Antibody Fv mutants against ribosomal protein eL31

The target was large ribosomal subunit protein eL31 (rpl31e) from Aeropyrum pernix.

Target sequence: MPSEGTWVYVVNLRRVYWGRRTRRAIRAVRMVREFVRRHTKADEVVIDNELNNYIWSRSREKPPARVKIIVSIREEEPEEGGERIRKAVVRLAGRKLRPGRYKG

Starting Fv, numbered sequentially along each chain: VH: QVQLQQSGPRLVRPSQTLSLTCAISGDSVSSDSAAWSWIRQSPSRGLEWLGRTYYRSDWYNDYAVSVKSRITVNPDTSRNQFTLQLNSVTPEDTALYYCARHDYDSFGYYFDYWGQGTLVTVSS VL: QSALTQPASVSGSPGQSITISCTGTSDDVGGWDYVTWYQQHPDKAPKVLLYEVSNRPSGVSSRFSGSKSGNTASLTISGLQAEDQADYHCSSYTYDSTWVFGGGTKLTVL

In silico complex, binder last:
Amino acid sequence: MPSEGTWVYVVNLRRVYWGRRTRRAIRAVRMVREFVRRHTKADEVVIDNELNNYIWSRSREKPPARVKIIVSIREEEPEEGGERIRKAVVRLAGRKLRPGRYKG
Amino acid sequence: QVQLQQSGPRLVRPSQTLSLTCAISGDSVSSDSAAWSWIRQSPSRGLEWLGRTYYRSDWYNDYAVSVKSRITVNPDTSRNQFTLQLNSVTPEDTALYYCARHDYDSFGYYFDYWGQGTLVTVSS
Amino acid sequence: QSALTQPASVSGSPGQSITISCTGTSDDVGGWDYVTWYQQHPDKAPKVLLYEVSNRPSGVSSRFSGSKSGNTASLTISGLQAEDQADYHCSSYTYDSTWVFGGGTKLTVL
Repeated sequence: MPSEGTWVYVVNLRRVYWGRRTRRAIRAVRMVREFVRRHTKADEVVIDNELNNYIWSRSREKPPARVKIIVSIREEEPEEGGERIRKAVVRLAGRKLRPGRYKG
Repeated sequence: QVQLQQSGPRLVRPSQTLSLTCAISGDSVSSDSAAWSWIRQSPSRGLEWLGRTYYRSDWYNDYAVSVKSRITVNPDTSRNQFTLQLNSVTPEDTALYYCARHDYDSFGYYFDYWGQGTLVTVSS
Repeated sequence: QSALTQPASVSGSPGQSITISCTGTSDDVGGWDYVTWYQQHPDKAPKVLLYEVSNRPSGVSSRFSGSKSGNTASLTISGLQAEDQADYHCSSYTYDSTWVFGGGTKLTVL
């Protein structure tokens, strides 16, 4: 995995429908976070409000079956000193963007 | 081409509600690839983003912390427009108000189209 | 009171280069790469010069360039021309899913 950059992914969320209805949106957000951690090795994942709102948009029981995301990876130092961390910031991607690697 | 046309009163008394309208042509307020914001400009604070409305399977808002308790931004799909309501105004709300659009099919996350601006005076 | 710090004014002579700084925090300029520079002439709405720190929209002169280091972004204008006399604003997206702006910089071409 490159140290920094921007990628577009499609995340399949249909497995959340196999569990309890009332937890589907919570589980969908967790799936996105875990997907990003696994694919980018990020220490911290920040999810933008637009993406969170989209996943919750119809109800906690009806998250979308898949979601397209933009993931930007940065290495940064926390406030004063400390170890560098790998941070992923994640937002909702527009329908026209194709999956793949992009540069900023 | 997208155009944003603003309207609304230019003088508002303190404690009242400031209401502005932004009419859209060349795009839809319910486009799921755009979002619709209000931004104001004053000599003392410069440009200040106030809030937005957008449609992503349902309608949502995000608001700046500084105005969150007083602001509402609403779409009107039948007229293809969106509105700003800012309650309990004070003279510090005197500013040039803009409506603006951003889309997220690009990576930029910037305001590509702006209305013409409406100078609103809150007289004490 | 602006969230991002810009110099209030800068000046330069035709043909010179100038740089305008925009300093924020790790939650905005340092966090996202969604730093935008706007040019604003009198009585007009702002117009995008640079987005995503350094990208130029179609139709914007290559004399405008941008960079970022840590929590500070910079706009550089080379080969100053009279038409560059305007206000310049930086903005950044934030971790709270909002935008913040600098206070603006008035550029005077001497």

All structures and binding outcomes here were computed predictions, not measurements.

The first mutant changed R to K at VH position 101, D to S at VL position 27 and Y to W at VL position 95. No net effect on binding was predicted. VL W95 kept the tyrosine's packing against target V46 and V89 but lost its packing and hydrogen bond with K87, apparently at little cost. The other two positions had no lasting target contact. The starting design remained the reference.

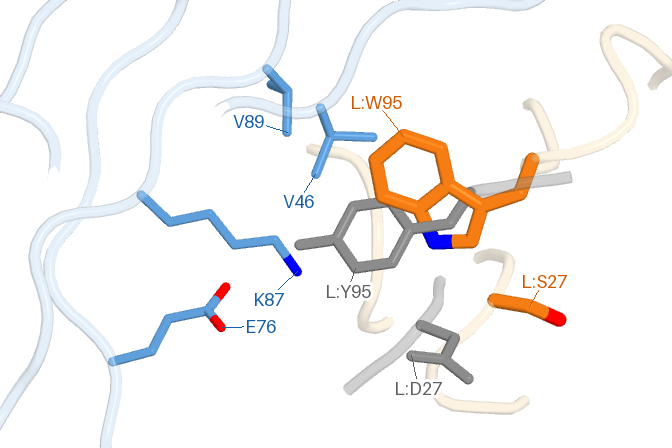
VL Y to W at position 95 and D to S at position 27, with old side chains gray, new ones orange and target V46, E76, K87 and V89 blue. Only one of the repeated predictions is pictured each time, with dashes for its possible hydrogen bonds; the discussion ignores those that don't recur across predictions.

Changing R to H at VH position 56 and D to Y at VH position 105 was predicted to be detrimental. VH R56 had formed a salt bridge with target E50 and touched L92, while VH D105 had lain against target G94 and K96 and hydrogen-bonded to the R95 backbone. The mutant could not be placed reliably, leaving the cause unresolved, and it was dropped.

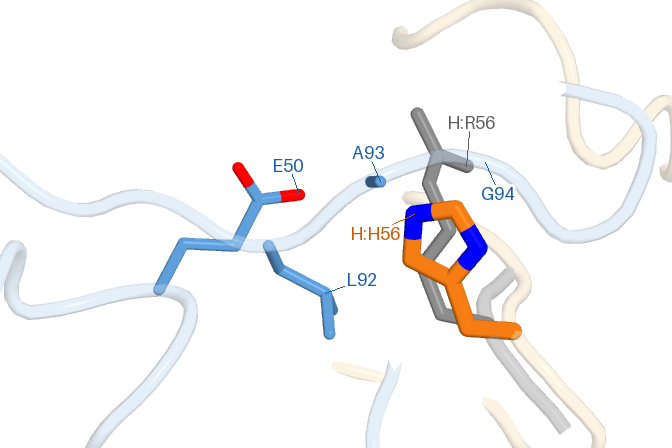
VH R to H at position 56 near target E50, L92, A93 and G94, with the old binder overlaid on the new pose.

Predicted binding by the mutant with S to E at VH position 106 and D to S at VL position 27 resembled that of the reference. VH S106 had hydrogen-bonded through its backbone to target R91. The glutamate only grazed that arginine, forming no salt bridge, and VL S27 made no stable contact. Neither mutation was adopted.

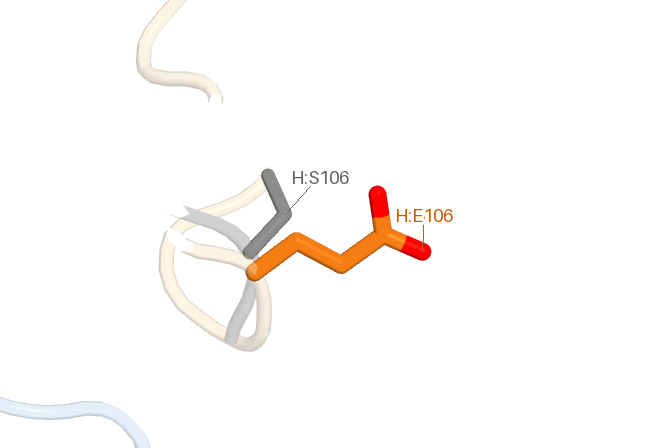
VH S to E at position 106, with no target residue near enough to draw.

With S to L at VH position 106, D to S at VL position 27 and E to Y at VL position 52, the binder was predicted to hold the target more firmly. VH L106 kept the backbone bond to target R91 and added packing against T6, I70, L97 and Y102, a largely hydrophobic patch suited to leucine. VL position 52 traded contact with target G104 for a hydrogen bond to T6. Either change could have supplied the gain, and all three mutations entered the reference.

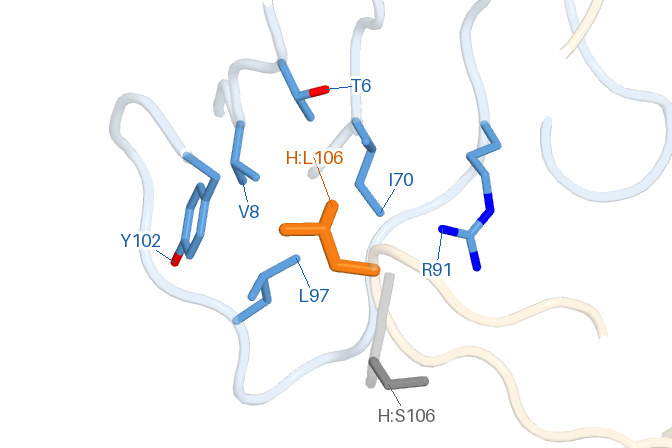
VH S to L at position 106 beside target T6, V8, I70, R91, L97 and Y102.

The next mutant changed Y to W at VH position 109 and G to D at VL position 31. Severe impairment was predicted. VH Y109 had hydrogen-bonded to target E50 and rested against R91, and the VL G31 backbone had bonded to target R74. Replacing glycine may have strained that loop, but no dependable pose emerged and the two effects could not be separated. The reference stood.

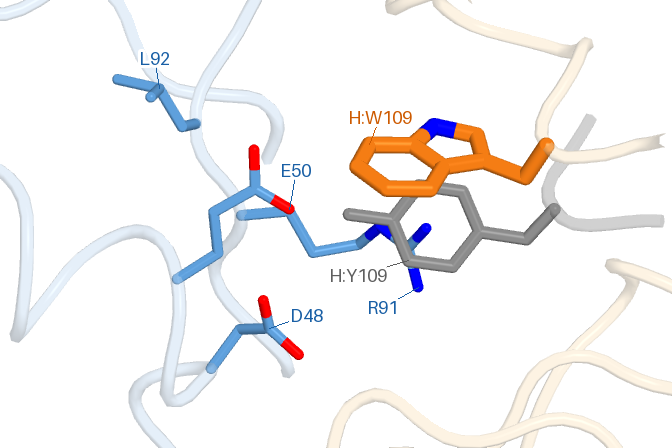
VH Y to W at position 109 near target D48, E50, R91 and L92.

For modelled binding, L to S at VH position 106 with W to Y at VL position 32 was slightly detrimental. Serine lost both the hydrophobic patch and the backbone bond to target R91. The smaller ring at VL position 32 still reached target V89 but no longer D48. Reduced packing at either site could explain the decline, and the mutant was set aside.

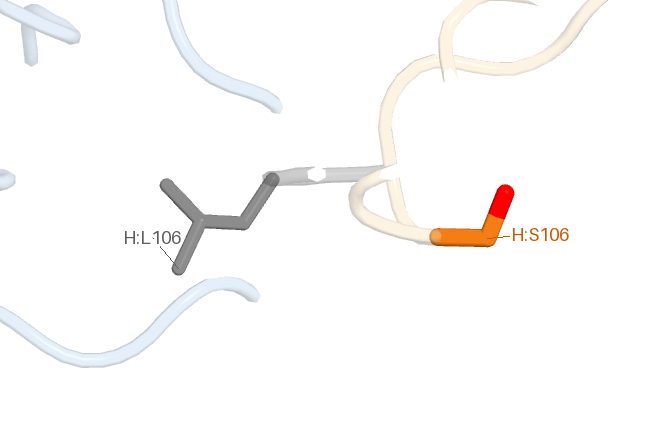
VH L to S at position 106, with the old binder overlaid on the new pose and no target residue near enough to draw.

Predicted binding by a VH mutant with D to K at position 58, L to S at position 106 and F to Y at position 107 slightly surpassed that of the reference. VH S106 kept only the backbone bond to target R91. Where VH F107 had touched target K103 and G104, the tyrosine lay against I70, Y102 and K103, perhaps taking over part of the leucine's role. VH position 58 only brushed target S57 before and after. This mutant became the reference.

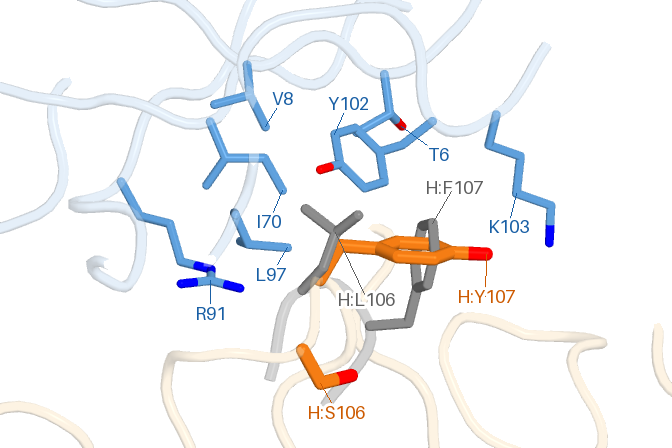
VH F to Y at position 107 and L to S at position 106, with target residues including I70, R91, Y102 and K103.

With D to P at VH position 105 and N to E at VL position 55, the binder was expected to hold the target about as firmly. Proline still touched target K96 but lost the aspartate's hydrogen bonds to the R95 and K96 backbone. VL E55 turned a hydrogen bond with target K103 into a salt bridge. Gains and losses may have cancelled, and the reference was unchanged.

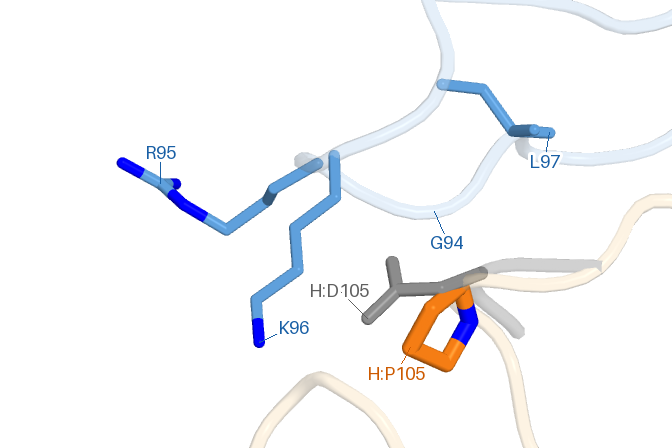
VH D to P at position 105 beside target G94, R95, K96 and L97.

Another mutant changed R to Y at VH position 56, Y to F at VH position 107 and D to S at VL position 96. Slight impairment was predicted. VH Y56 kept contact with target Y54 and L92, reached R95 and bonded to the A93 backbone. VH F107, however, lost target I70, and VH Y54 lost its packing on target E50, which may have outweighed those additions. VL position 96 stayed marginal to target N49. None of the mutations was kept.

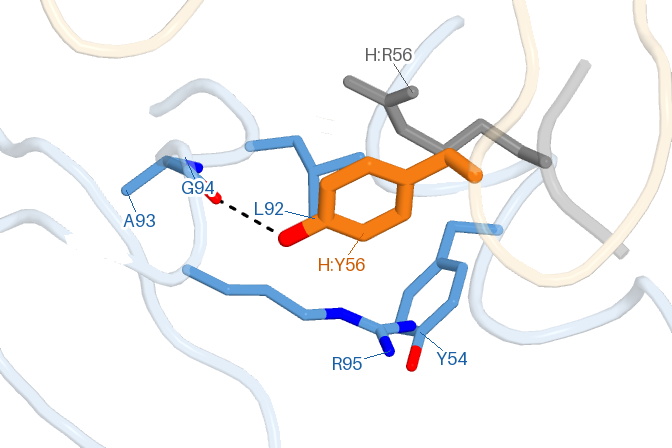
VH R to Y at position 56 near target Y54, L92, A93, G94 and R95.

Combining Y to F at VH position 107, S to K at VL position 26 and D to S at VL position 96 was detrimental to predicted binding. VH F107 retained target Y102 and gained a backbone bond to R91, but lost I70 and K103. VL K26 gained a salt bridge to target E79. This second decline with phenylalanine suggested a preference for tyrosine, although both mutants also carried VL S96. The reference was retained.

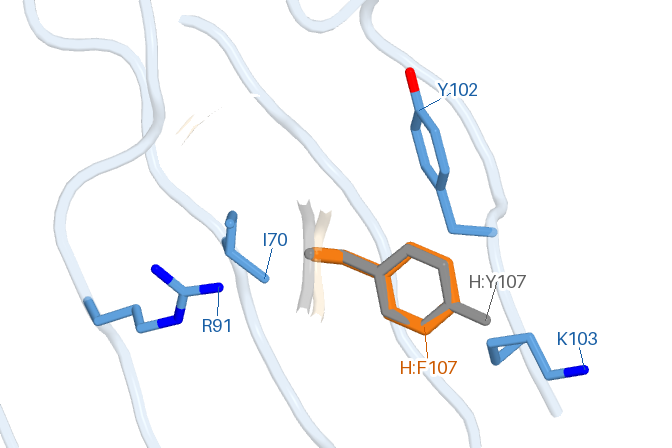
VH Y to F at position 107 beside target I70, R91, Y102 and K103.

Computed binding with S to E at VH position 31, Y to W at VH position 109 and R to K at VL position 56 resembled that of the reference. VH E31 made a new salt bridge to target K96. VH W109 stayed against target R91 but lacked the tyrosine's bond to E50, and VL position 56 remained without stable contact. Tryptophan thus appeared tolerable, casting suspicion on VL D31 in the earlier severe loss. This mutant was not carried forward.

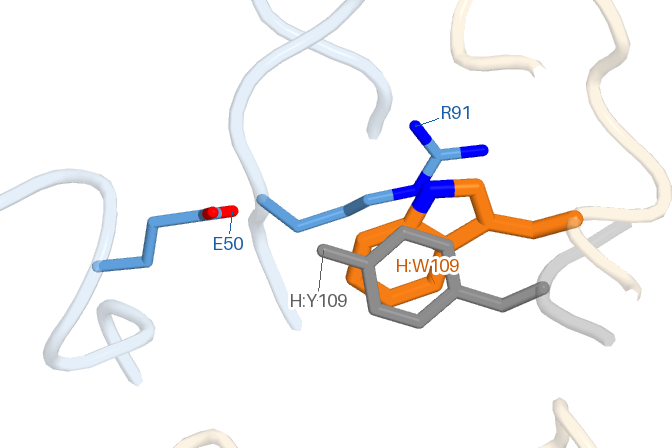
VH Y to W at position 109 beside target E50 and R91.

With S to E at VH position 57 and Y to W at VH position 109, the binder was predicted to hold the target more firmly. The serine had only skimmed target Y54 and S57, whereas the longer, acidic glutamate packed against target Y54 and formed a salt bridge with R58. VH W109 again lay against target R91. The new charge pair was the likelier source of the gain, though it was never tested alone. Both mutations joined the reference.

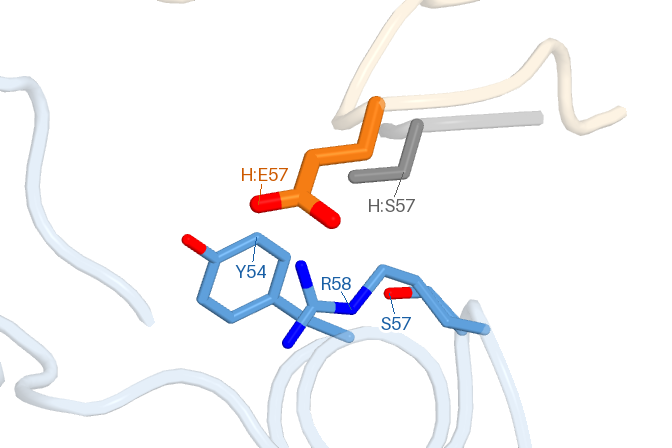
VH S to E at position 57 near target Y54, S57 and R58.

The binder was then changed by D to Y at VH position 32 and W to E at VH position 109. A large impairment was predicted. VH Y32 gave up the salt bridge to target R95 and lay against target Y54 and S57. VH E109 left target R91 for L97 and the G94 backbone. The pose shifted, and VH E57 lost its contacts with target Y54 and R58. Either replaced residue may have helped anchor the binder, and the mutant was discarded.

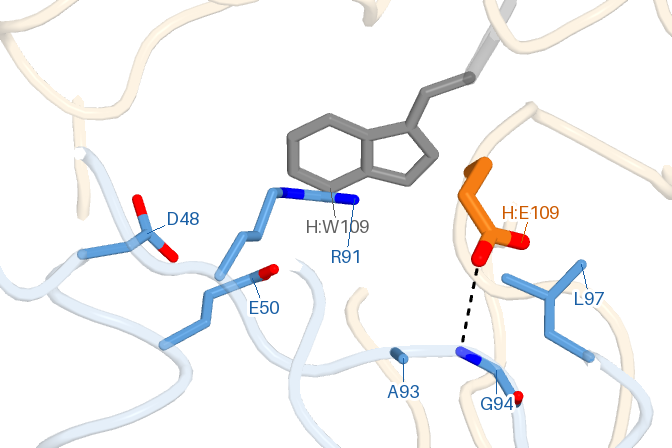
VH W to E at position 109 near target D48, E50, R91, A93, G94 and L97.

Changing E to S at VH position 57, W to Y at VH position 109 and D to S at VL position 96 was predicted to be detrimental. VH Y109 recovered its bond to target E50, but VH S57 lost the packing on target Y54 and the bridge to R58. VL position 96 still scarcely met target N49. This was consistent with a useful role for VH E57, and the reference was kept.

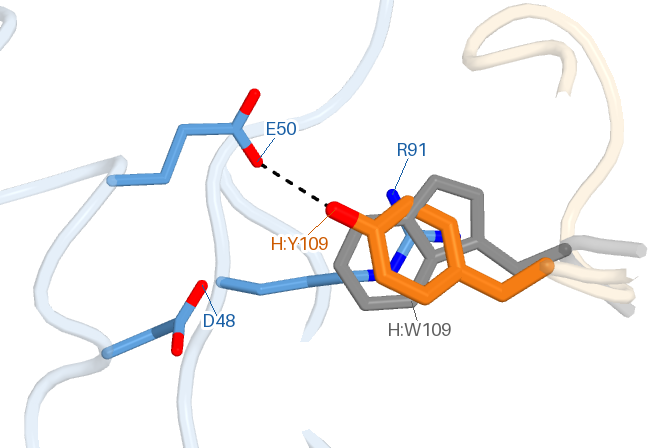
VH W to Y at position 109 beside target D48, E50 and R91.

The best design overall carried VH E57, K58, Y107 and W109 with VL S27 and Y52. Its predicted binding was far better than that of the start, and its interface was modelled with moderate confidence.

Final design: VH: QVQLQQSGPRLVRPSQTLSLTCAISGDSVSSDSAAWSWIRQSPSRGLEWLGRTYYREKWYNDYAVSVKSRITVNPDTSRNQFTLQLNSVTPEDTALYYCARHDYDSYGWYFDYWGQGTLVTVSS VL: QSALTQPASVSGSPGQSITISCTGTSSDVGGWDYVTWYQQHPDKAPKVLLYYVSNRPSGVSSRFSGSKSGNTASLTISGLQAEDQADYHCSSYTYDSTWVFGGGTKLTVL

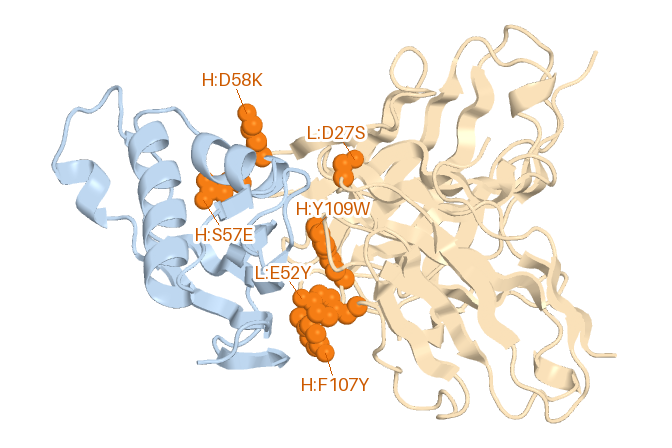
The whole final complex, with the target pale blue, the binder pale orange and side chains that differ from the start as orange spheres.

Overall, the predictions favored acidic side chains facing the target's arginines: VH E57 at R58, VH D32 at R95 and the unvaried VL D33 at R74. Target R91 instead appeared to prefer aromatic packing, from W or Y at VH position 109 alongside VL W32 and Y34. The target patch around I70 and Y102 suited a bulky, largely nonpolar side chain, either VH L106 or VH Y107, with VL Y52 bonding to target T6 nearby. VH Y104 and D105 supplied hydrogen bonds to the target backbone from G94 to K96, as VL Y93 and S97 did to target D48.

The predictions argued against combining an acid at VH position 109 with loss of VH D32, and against replacing VL G31, VH R56 or VH Y107, although each warning came from mutants with several changes. Added salt bridges to target E79, K96 or K103 came with no net predicted gain, so pairing charges did not by itself guarantee a better design.